# Fitting a two-helix face to a hemerythrin-like domain

The surface covered here is helical and mostly greasy: alanines, leucines and methionines, with acidic side chains, an arginine and histidines among them. It belongs to a hemerythrin-like domain-containing protein from Rhodocyclales, a member of a family best known for helical bundles that hold iron. The binder is a 64-residue minibinder that lays two helices and the loop between them on this surface.

Target: MEIVRPGLITGNKVIDQQHQDILTLAREAMSHFDESRGGNSSEFHTLLNNLATLAARHFHTEEALLRRNGCPTLEAHQKEHAAFSERILDLLMKAMAGNLDRSGLLGVMEDWTTHHLLVSDAACSPYLQERKHSDSTHTG

Starting binder: MSAERFAEFFRRARGALRRLMRNFDEEIFQKFMRVLEVGREARRKGPSDYDELYDAMMRFFDSV

Predicted starting complex, target first:
Amino acid sequence: MEIVRPGLITGNKVIDQQHQDILTLAREAMSHFDESRGGNSSEFHTLLNNLATLAARHFHTEEALLRRNGCPTLEAHQKEHAAFSERILDLLMKAMAGNLDRSGLLGVMEDWTTHHLLVSDAACSPYLQERKHSDSTHTG
Amino acid sequence: MSAERFAEFFRRARGALRRLMRNFDEEIFQKFMRVLEVGREARRKGPSDYDELYDAMMRFFDSV
């Protein structure tokens, strides 16, 4: 599953790929839960671990770019990132207690896509560009 | 791990995560995720006695 749409592309290839990887992994976790329900909490938990790790690395990368480029909304972005990571931790802890909360994961991902990606990252896209320097090696 | 210890484990893990998100370090984050896995295994095994392991995990969370 891909999330690539005209309004969701920031223009930074690394950031855009990380967004897609996160959503692909989340969809796989939700699909796996549907198909392996009841007996496969270890696989759902592993996918949540991978999601948490991938998201944390992505948030660090994105925040470093926003900081380097002087984004005025950096603090708000960091708060949204922290909230996402805390919600994933909550899902992990529920899974540790035997509660595979698929609807909670869906809600987290819907909030992330409908607000963070579509509103917050779109508004910040000018500050996510790696190629703000002159690219004099460009042909044409 | 007992339900009571799991609640404290979770509380401490949340605090540690908040600090890691503010001051990210890849190596420490990877250790954090490994400690979560140890806690998961301890919880899955039930309320058996993991006093030394539990204390070590709490010290790690507090150190972050």

In the starting model, helix 1 of the binder runs F6, F9, F10, R14, L17, R18 and M21 along the target's S85–M96 stretch. F24, in the loop, meets the target's A56 and H60. Helix 2 places E26, F29, M33, L36, E37, R40 and R43 on the target, mostly around H45–R57. Binder charges pair with target charges: R14 with D90, R18 with E86, and E26 with R57.

Everything below is computed: the structures are models, and whether each change helps or hurts binding was predicted, not confirmed by measurement. Each step is compared with the baseline, the best design so far, and a change is carried forward only if it is predicted to improve on it.

## Helix 1 along S85–M96

Step 1 makes three conservative swaps, L17I and M21L on helix 1 and E37D on helix 2. Does the interface tolerate such small edits?

Prediction: L17I/M21L/E37D is predicted to bind much worse. In the baseline, L17 packs against the target's S85, E86 and L89, M21 reaches F59, H81, A82 and S85, and E37 hydrogen-bonds to N49. The variant gives no reliable placement, so the model cannot say which swap matters. Even similar side chains differ in shape, which may be enough here.

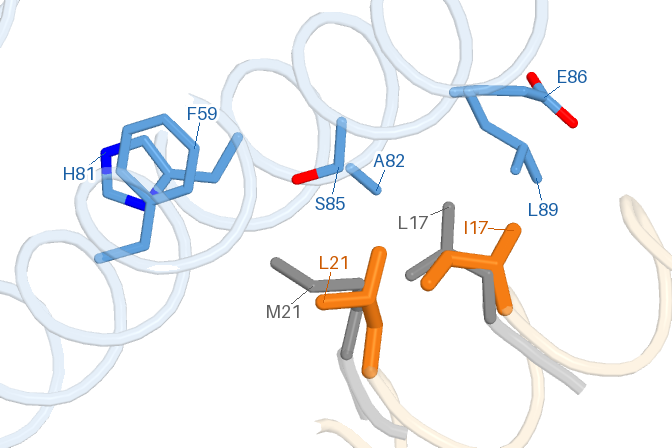
M21L and L17I beside the target's F59, H81, A82, S85, E86 and L89, with old side chains gray, new ones orange and target residues blue. In every panel, a dashed line is a polar contact in that particular model; the text goes by what most predictions agree on, which may be fewer bonds.

Step 2 goes to F6 and F10, near the start of helix 1, and R40 on helix 2. What happens with F6M/F10M/R40Y?

Prediction: the effect is strongly negative. M6 keeps the target's M96 but loses M93, while M10 keeps M93 but loses L89 and D90. Y40 still packs on H45 and M96 but gives up a hydrogen bond to S42. R43 gains a hydrogen bond to the backbone of M96 and a contact with A97, which evidently does not make up the difference. The likely cost is lost contact area, though the three changes cannot be separated.

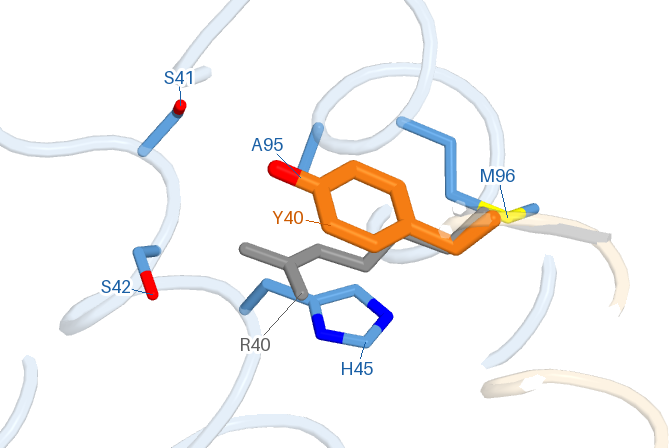
R40Y beside the target's S41, S42, H45, A95 and M96.

Step 3 tests L17 alone. With acidic E86 and D90 nearby on the target, would a positive charge, L17K, do better?

Prediction: L17K is computed to be highly unfavorable. K17 does form salt bridges with E86 and D90 and still touches L89, but the binder shifts, and F6 and F9 both lose M93. The new charge pairs probably do not repay the loss of a greasy side chain.

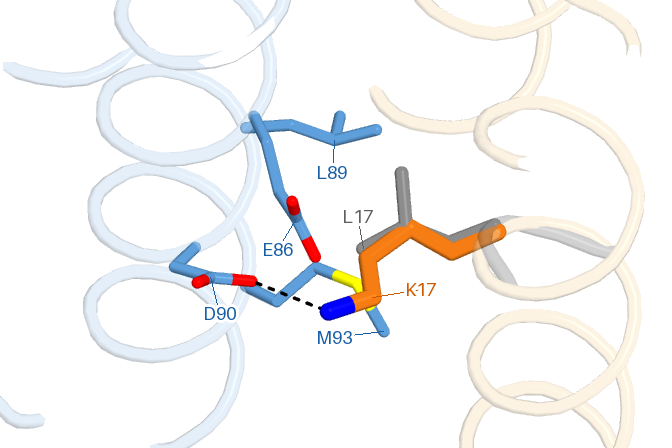
L17K beside the target's E86, L89, D90 and M93, with the old binder laid onto the new pose.

## Helix 2 and the loop after it

Step 4 changes E26, F29 and E37, all on helix 2. Can E26Q/F29Y/E37M hold the same ground?

Prediction: the combination is expected to hurt binding badly. E26 forms a salt bridge with the target's R57, F29 packs on T53 and A56, and E37 bonds to N49. None of these contacts can be traced in the variant, whose placement is unreliable. Glutamine has no charge to offer R57, one plausible cost among three changes.

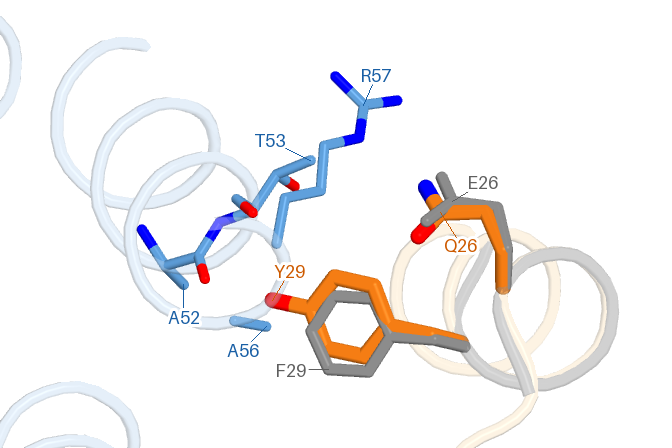
F29Y and E26Q beside the target's A52, T53, A56 and R57, with the variant laid onto the earlier design's pose.

Step 5 returns to F6 and R14 on helix 1 and R40 on helix 2. How does F6Y/R14Y/R40T fare?

Prediction: much worse binding than the baseline. R14 pairs with D90, F6 packs on M93 and M96, and R40 touches H45, S42 and M96. The variant finds no dependable pose. Two positive charges are gone, including D90's partner, which may contribute, but no single change can be blamed.

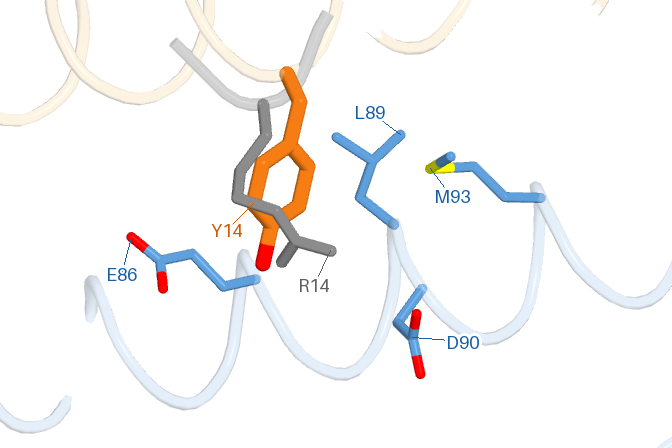
R14Y beside the target's E86, L89, D90 and M93.

Step 6 looks away from the contact surface, to S48 in the loop after helix 2. Does S48P matter?

Prediction: S48P is computed to be strongly unfavorable. Neither S48 nor P48 makes a steady contact with the target, so the contacts do not explain the result. Proline stiffens the backbone, so an effect on the binder's own fold is possible.

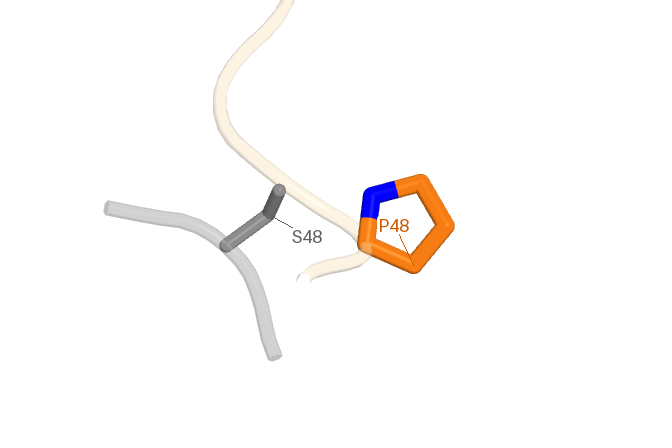
S48P, with the old binder laid onto the new pose and no target residue close enough to be drawn.

## The middle of both helices

Step 7 combines M21F on helix 1 with M33L and E37D on helix 2. What does an aromatic ring at position 21 do in this company?

Prediction: M21F/M33L/E37D is predicted to bind better, and all three changes join the baseline. The binder shifts. F21 now packs on the target's A55, A56, S85 and I88, L33 keeps N49 and trades A52 for L92, and D37 loses the steady contact with N49. F10 now reaches M96, while F6 and F9 let go of M93. A broad ring against small alanines is a plausible source of the gain, but the changes came together.

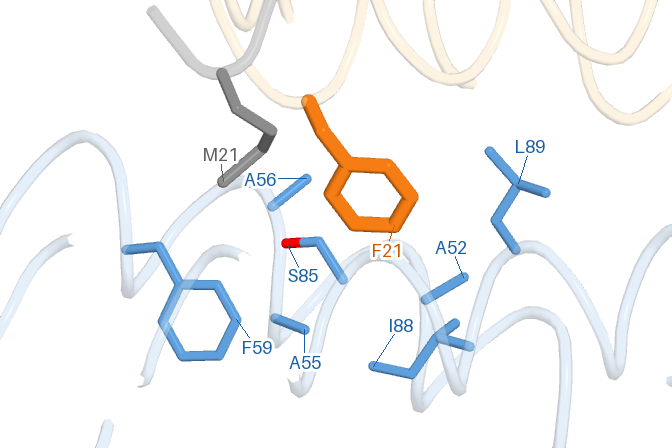
M21F beside the target's A52, A55, A56, F59, S85, I88 and L89.

Step 8 reverses a charge on helix 1, close to the loop. Is R22E tolerated?

Prediction: R22E is expected to hurt, though less drastically than the other losing changes so far. R22 only grazes the target's H60, and E22 has no steady contact at all. So slight a contact hardly accounts for the result.

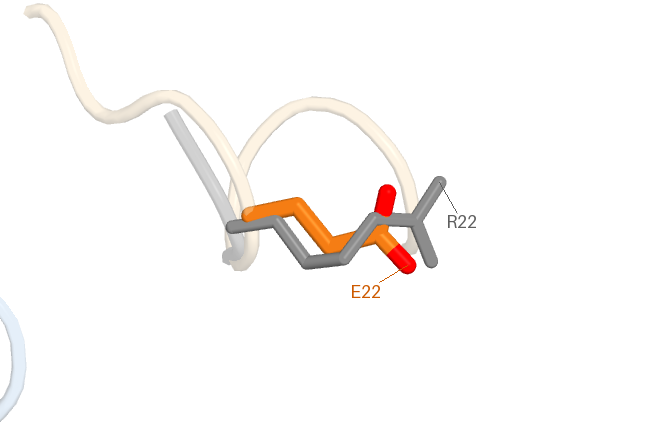
R22E, with no target residue close enough to be drawn.

Step 9 makes the same kind of reversal on helix 2, at a residue without a steady target contact. What does K31E do?

Prediction: the effect is strongly negative, and the model no longer places the binder reliably. With no contact to lose at K31, the interface offers no explanation.

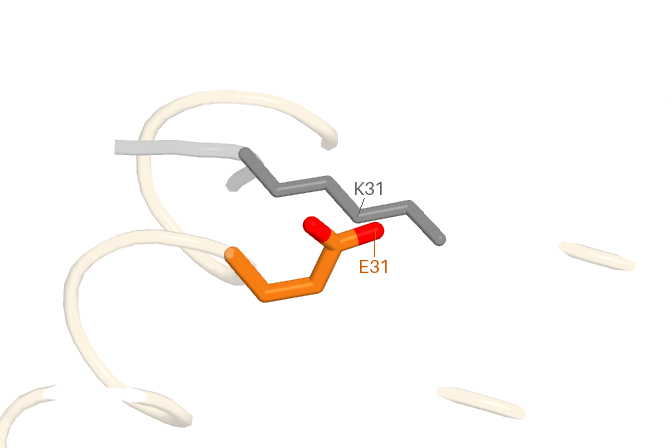
K31E, with no target residue close enough to be drawn.

Step 10 turns to F9 on helix 1, which packs on M96 in the current baseline. Can a small polar side chain, F9N, stand in?

Prediction: F9N is predicted to bind far worse, with no trustworthy pose. Asparagine is smaller and polar, so it probably makes a poor partner for a greasy methionine.

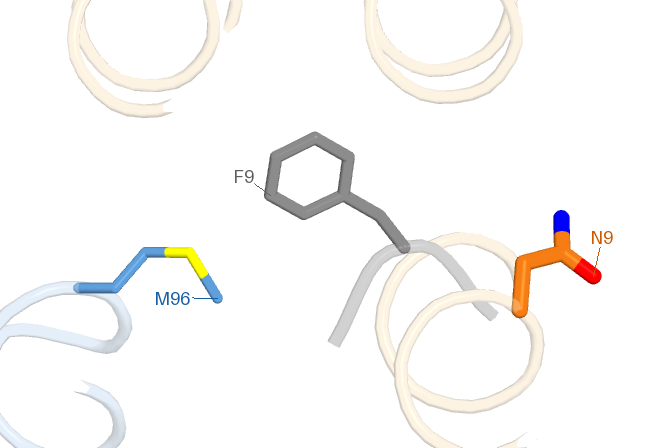
F9N beside the target's M96, with the variant laid onto the earlier design's pose.

## From A55 and A56 to M93 and M96

Step 11 tries R18K and F21Y on helix 1 with E26D on helix 2. Do close relatives do the same jobs?

Prediction: R18K/F21Y/E26D is computed to be much less favorable. K18 loses R18's salt bridge with E86 and its packing on L89. Y21 keeps A56 and S85 but loses A55 and I88, while D26 still pairs with R57. The thinner contacts at 18 and 21 may both count.

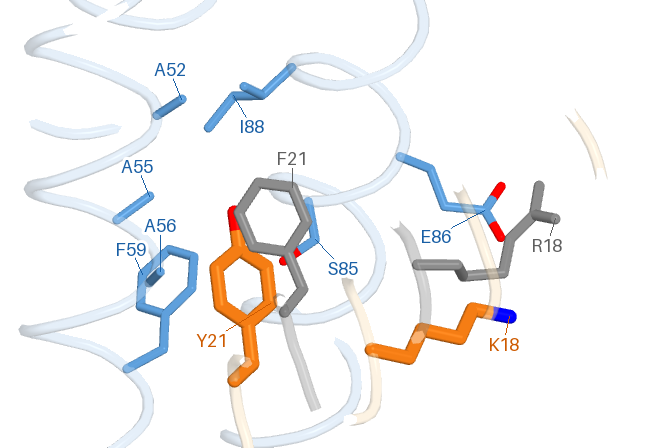
F21Y and R18K beside the target's A52, A55, A56, F59, S85, E86 and I88.

Step 12 isolates position 21. Is a greasy side chain without a ring, F21L, enough?

Prediction: no, binding is expected to be far weaker. L21 touches A82 and S85 but loses A55, A56 and I88, and the binder shifts. Leucine is smaller than phenylalanine and probably covers this patch less well.

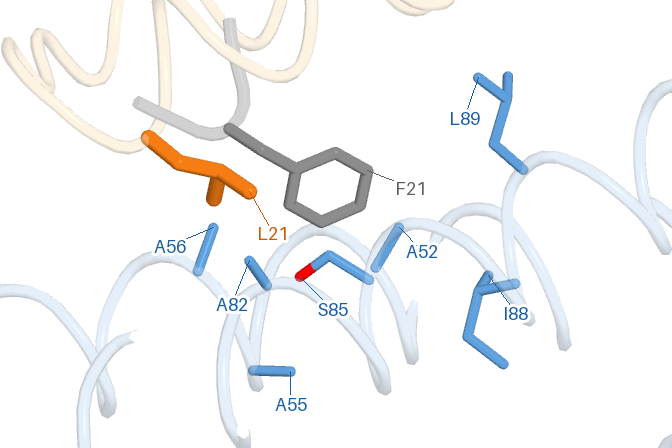
F21L beside the target's A52, A55, A56, A82, S85, I88 and L89.

Step 13 combines F9I on helix 1 with F29S and R43V on helix 2. Can the interface spare two aromatic rings?

Prediction: F9I/F29S/R43V is predicted to bind much worse, and its pose is not reliable. In the baseline F9 packs on M96 and F29 on A52, T53 and A56, while R43 has no steady contact. Losing both rings is a likely cost, though the shares are unknown.

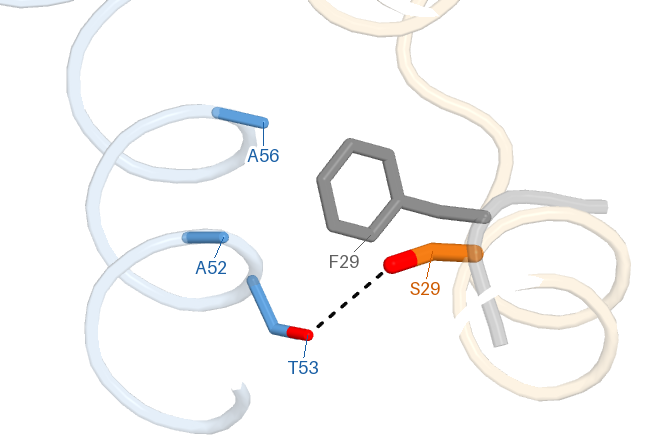
F29S beside the target's A52, T53 and A56.

Step 14 takes F10, on helix 1 against the target's M93 and M96. What does F10L change?

Prediction: F10L is computed to be favorable, and it joins the baseline. L10 packs on the same two methionines, while F6 loses A97 and L17 loses L92. The contacts therefore do not explain the gain; they show only that leucine can hold this spot.

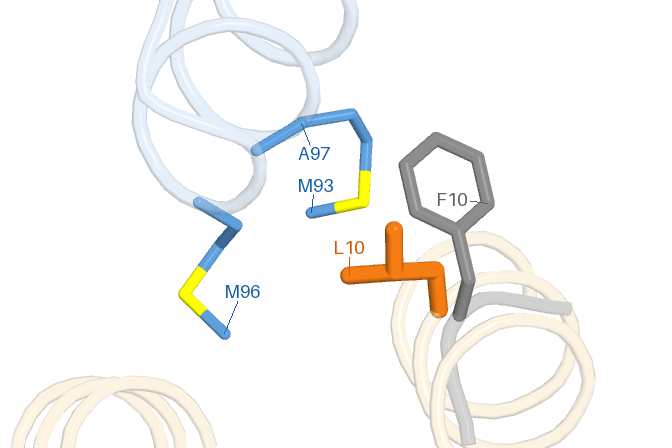
F10L beside the target's M93, M96 and A97.

## T53, H60 and the M96 end

Step 15 tests F29 on helix 2 by itself. Does F29Y, which adds only a hydroxyl group, fit?

Prediction: F29Y is expected to hurt binding severely, and the pose becomes unreliable. F29 sits against A52, T53 and A56, where the added polar group is probably unwelcome.

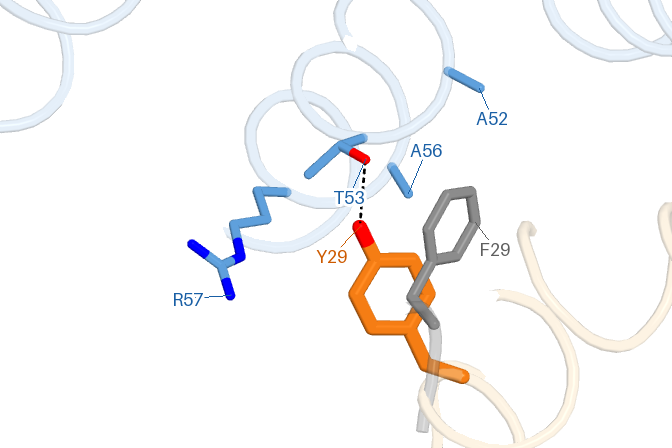
F29Y beside the target's A52, T53, A56 and R57.

Step 16 changes F6, near the start of helix 1. Can another ring, F6H, replace it?

Prediction: the effect is strongly negative. H6 only brushes M96 and A97, where F6 packed firmly on M96, and a new contact between A13 and M93 does not compensate. Histidine is more polar, which likely suits methionine less.

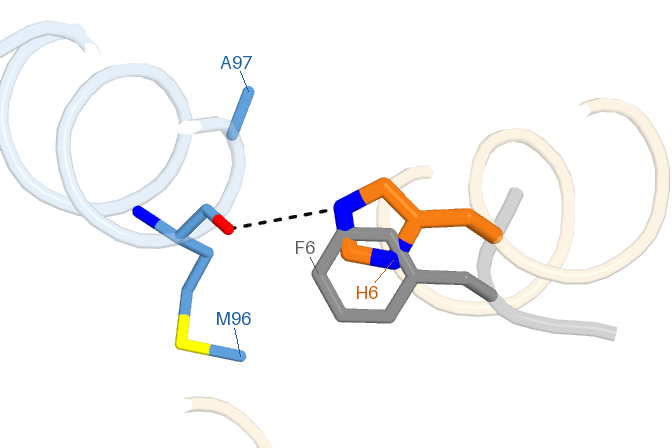
F6H beside the target's M96 and A97.

Step 17 moves to the loop between the helices. What if F24 becomes asparagine, F24N?

Prediction: F24N is predicted to bind far worse, without a dependable pose. F24 packs on A56, R57 and H60, and a small polar side chain probably cannot cover them.

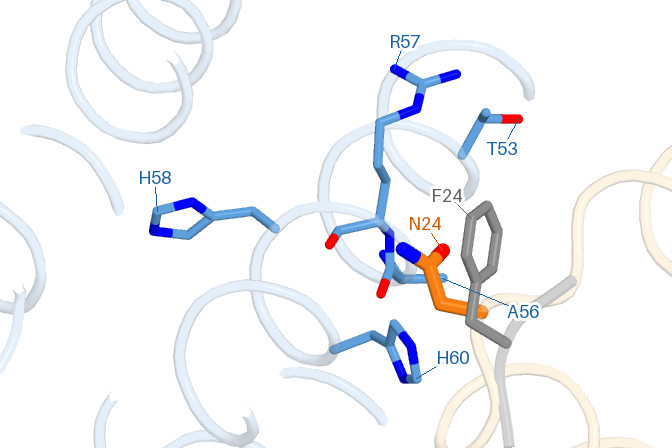
F24N beside the target's T53, A56, R57, H58 and H60, with the variant laid onto the earlier design's pose.

Step 18 joins F21M on helix 1 with L36A and R40V on helix 2. Can slimmer side chains keep the surface covered?

Prediction: F21M/L36A/R40V is computed to be far less favorable. M21 loses A55 and I88 but gains L89, A36 loses M93, and V40 loses H45. R14 adds a salt bridge with E86, yet the balance stays negative. Reduced packing is the likely theme, shared among three changes.

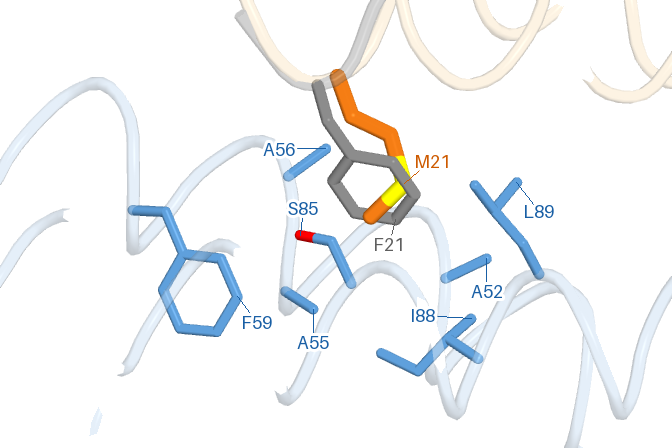
F21M beside the target's A52, A55, A56, F59, S85, I88 and L89.

The best design overall is therefore the start plus F10L/M21F/M33L/E37D, predicted to bind far better than the starting binder.

Final binder: MSAERFAEFLRRARGALRRLFRNFDEEIFQKFLRVLDVGREARRKGPSDYDELYDAMMRFFDSV

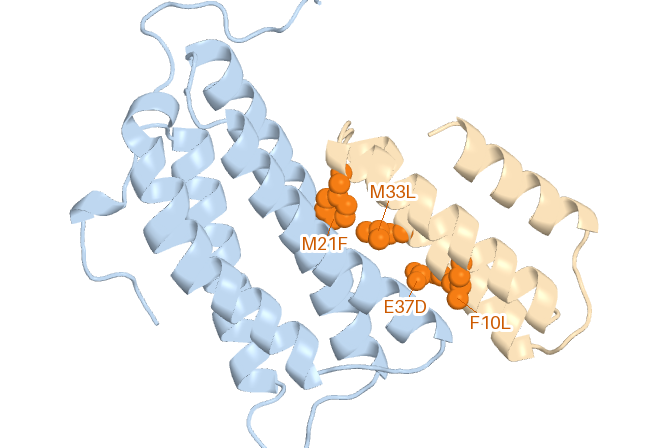
The whole final complex, target pale blue and binder pale orange, with the side chains that differ from the start as orange spheres.

## What this target wants from a binder

The predictions favor a greasy, largely aromatic face. Phenylalanine is the best choice tried at 6, 9, 24 and 29, and single changes to polar side chains there are all predicted to be very costly. Position 21 also favors phenylalanine, which packs on A55, A56, S85 and I88; leucine alone fails there, and tyrosine and methionine appear only in losing combinations. Position 10 favors leucine against M93 and M96, and position 17 favors leucine over lysine, even with acids nearby.

Charge seems to work best at the edges of that face: R14 facing D90, R18 facing E86, and E26 facing R57. The support is softer, because these residues changed only alongside others. The same doubt covers L36 and R40, which changed only in losing groups, and L33 and D37, which arrived with F21.

What to avoid is polar or undersized replacements for the buried rings, and charge reversals at R22 and K31. S48 is best left alone too, even though contacts do not explain why.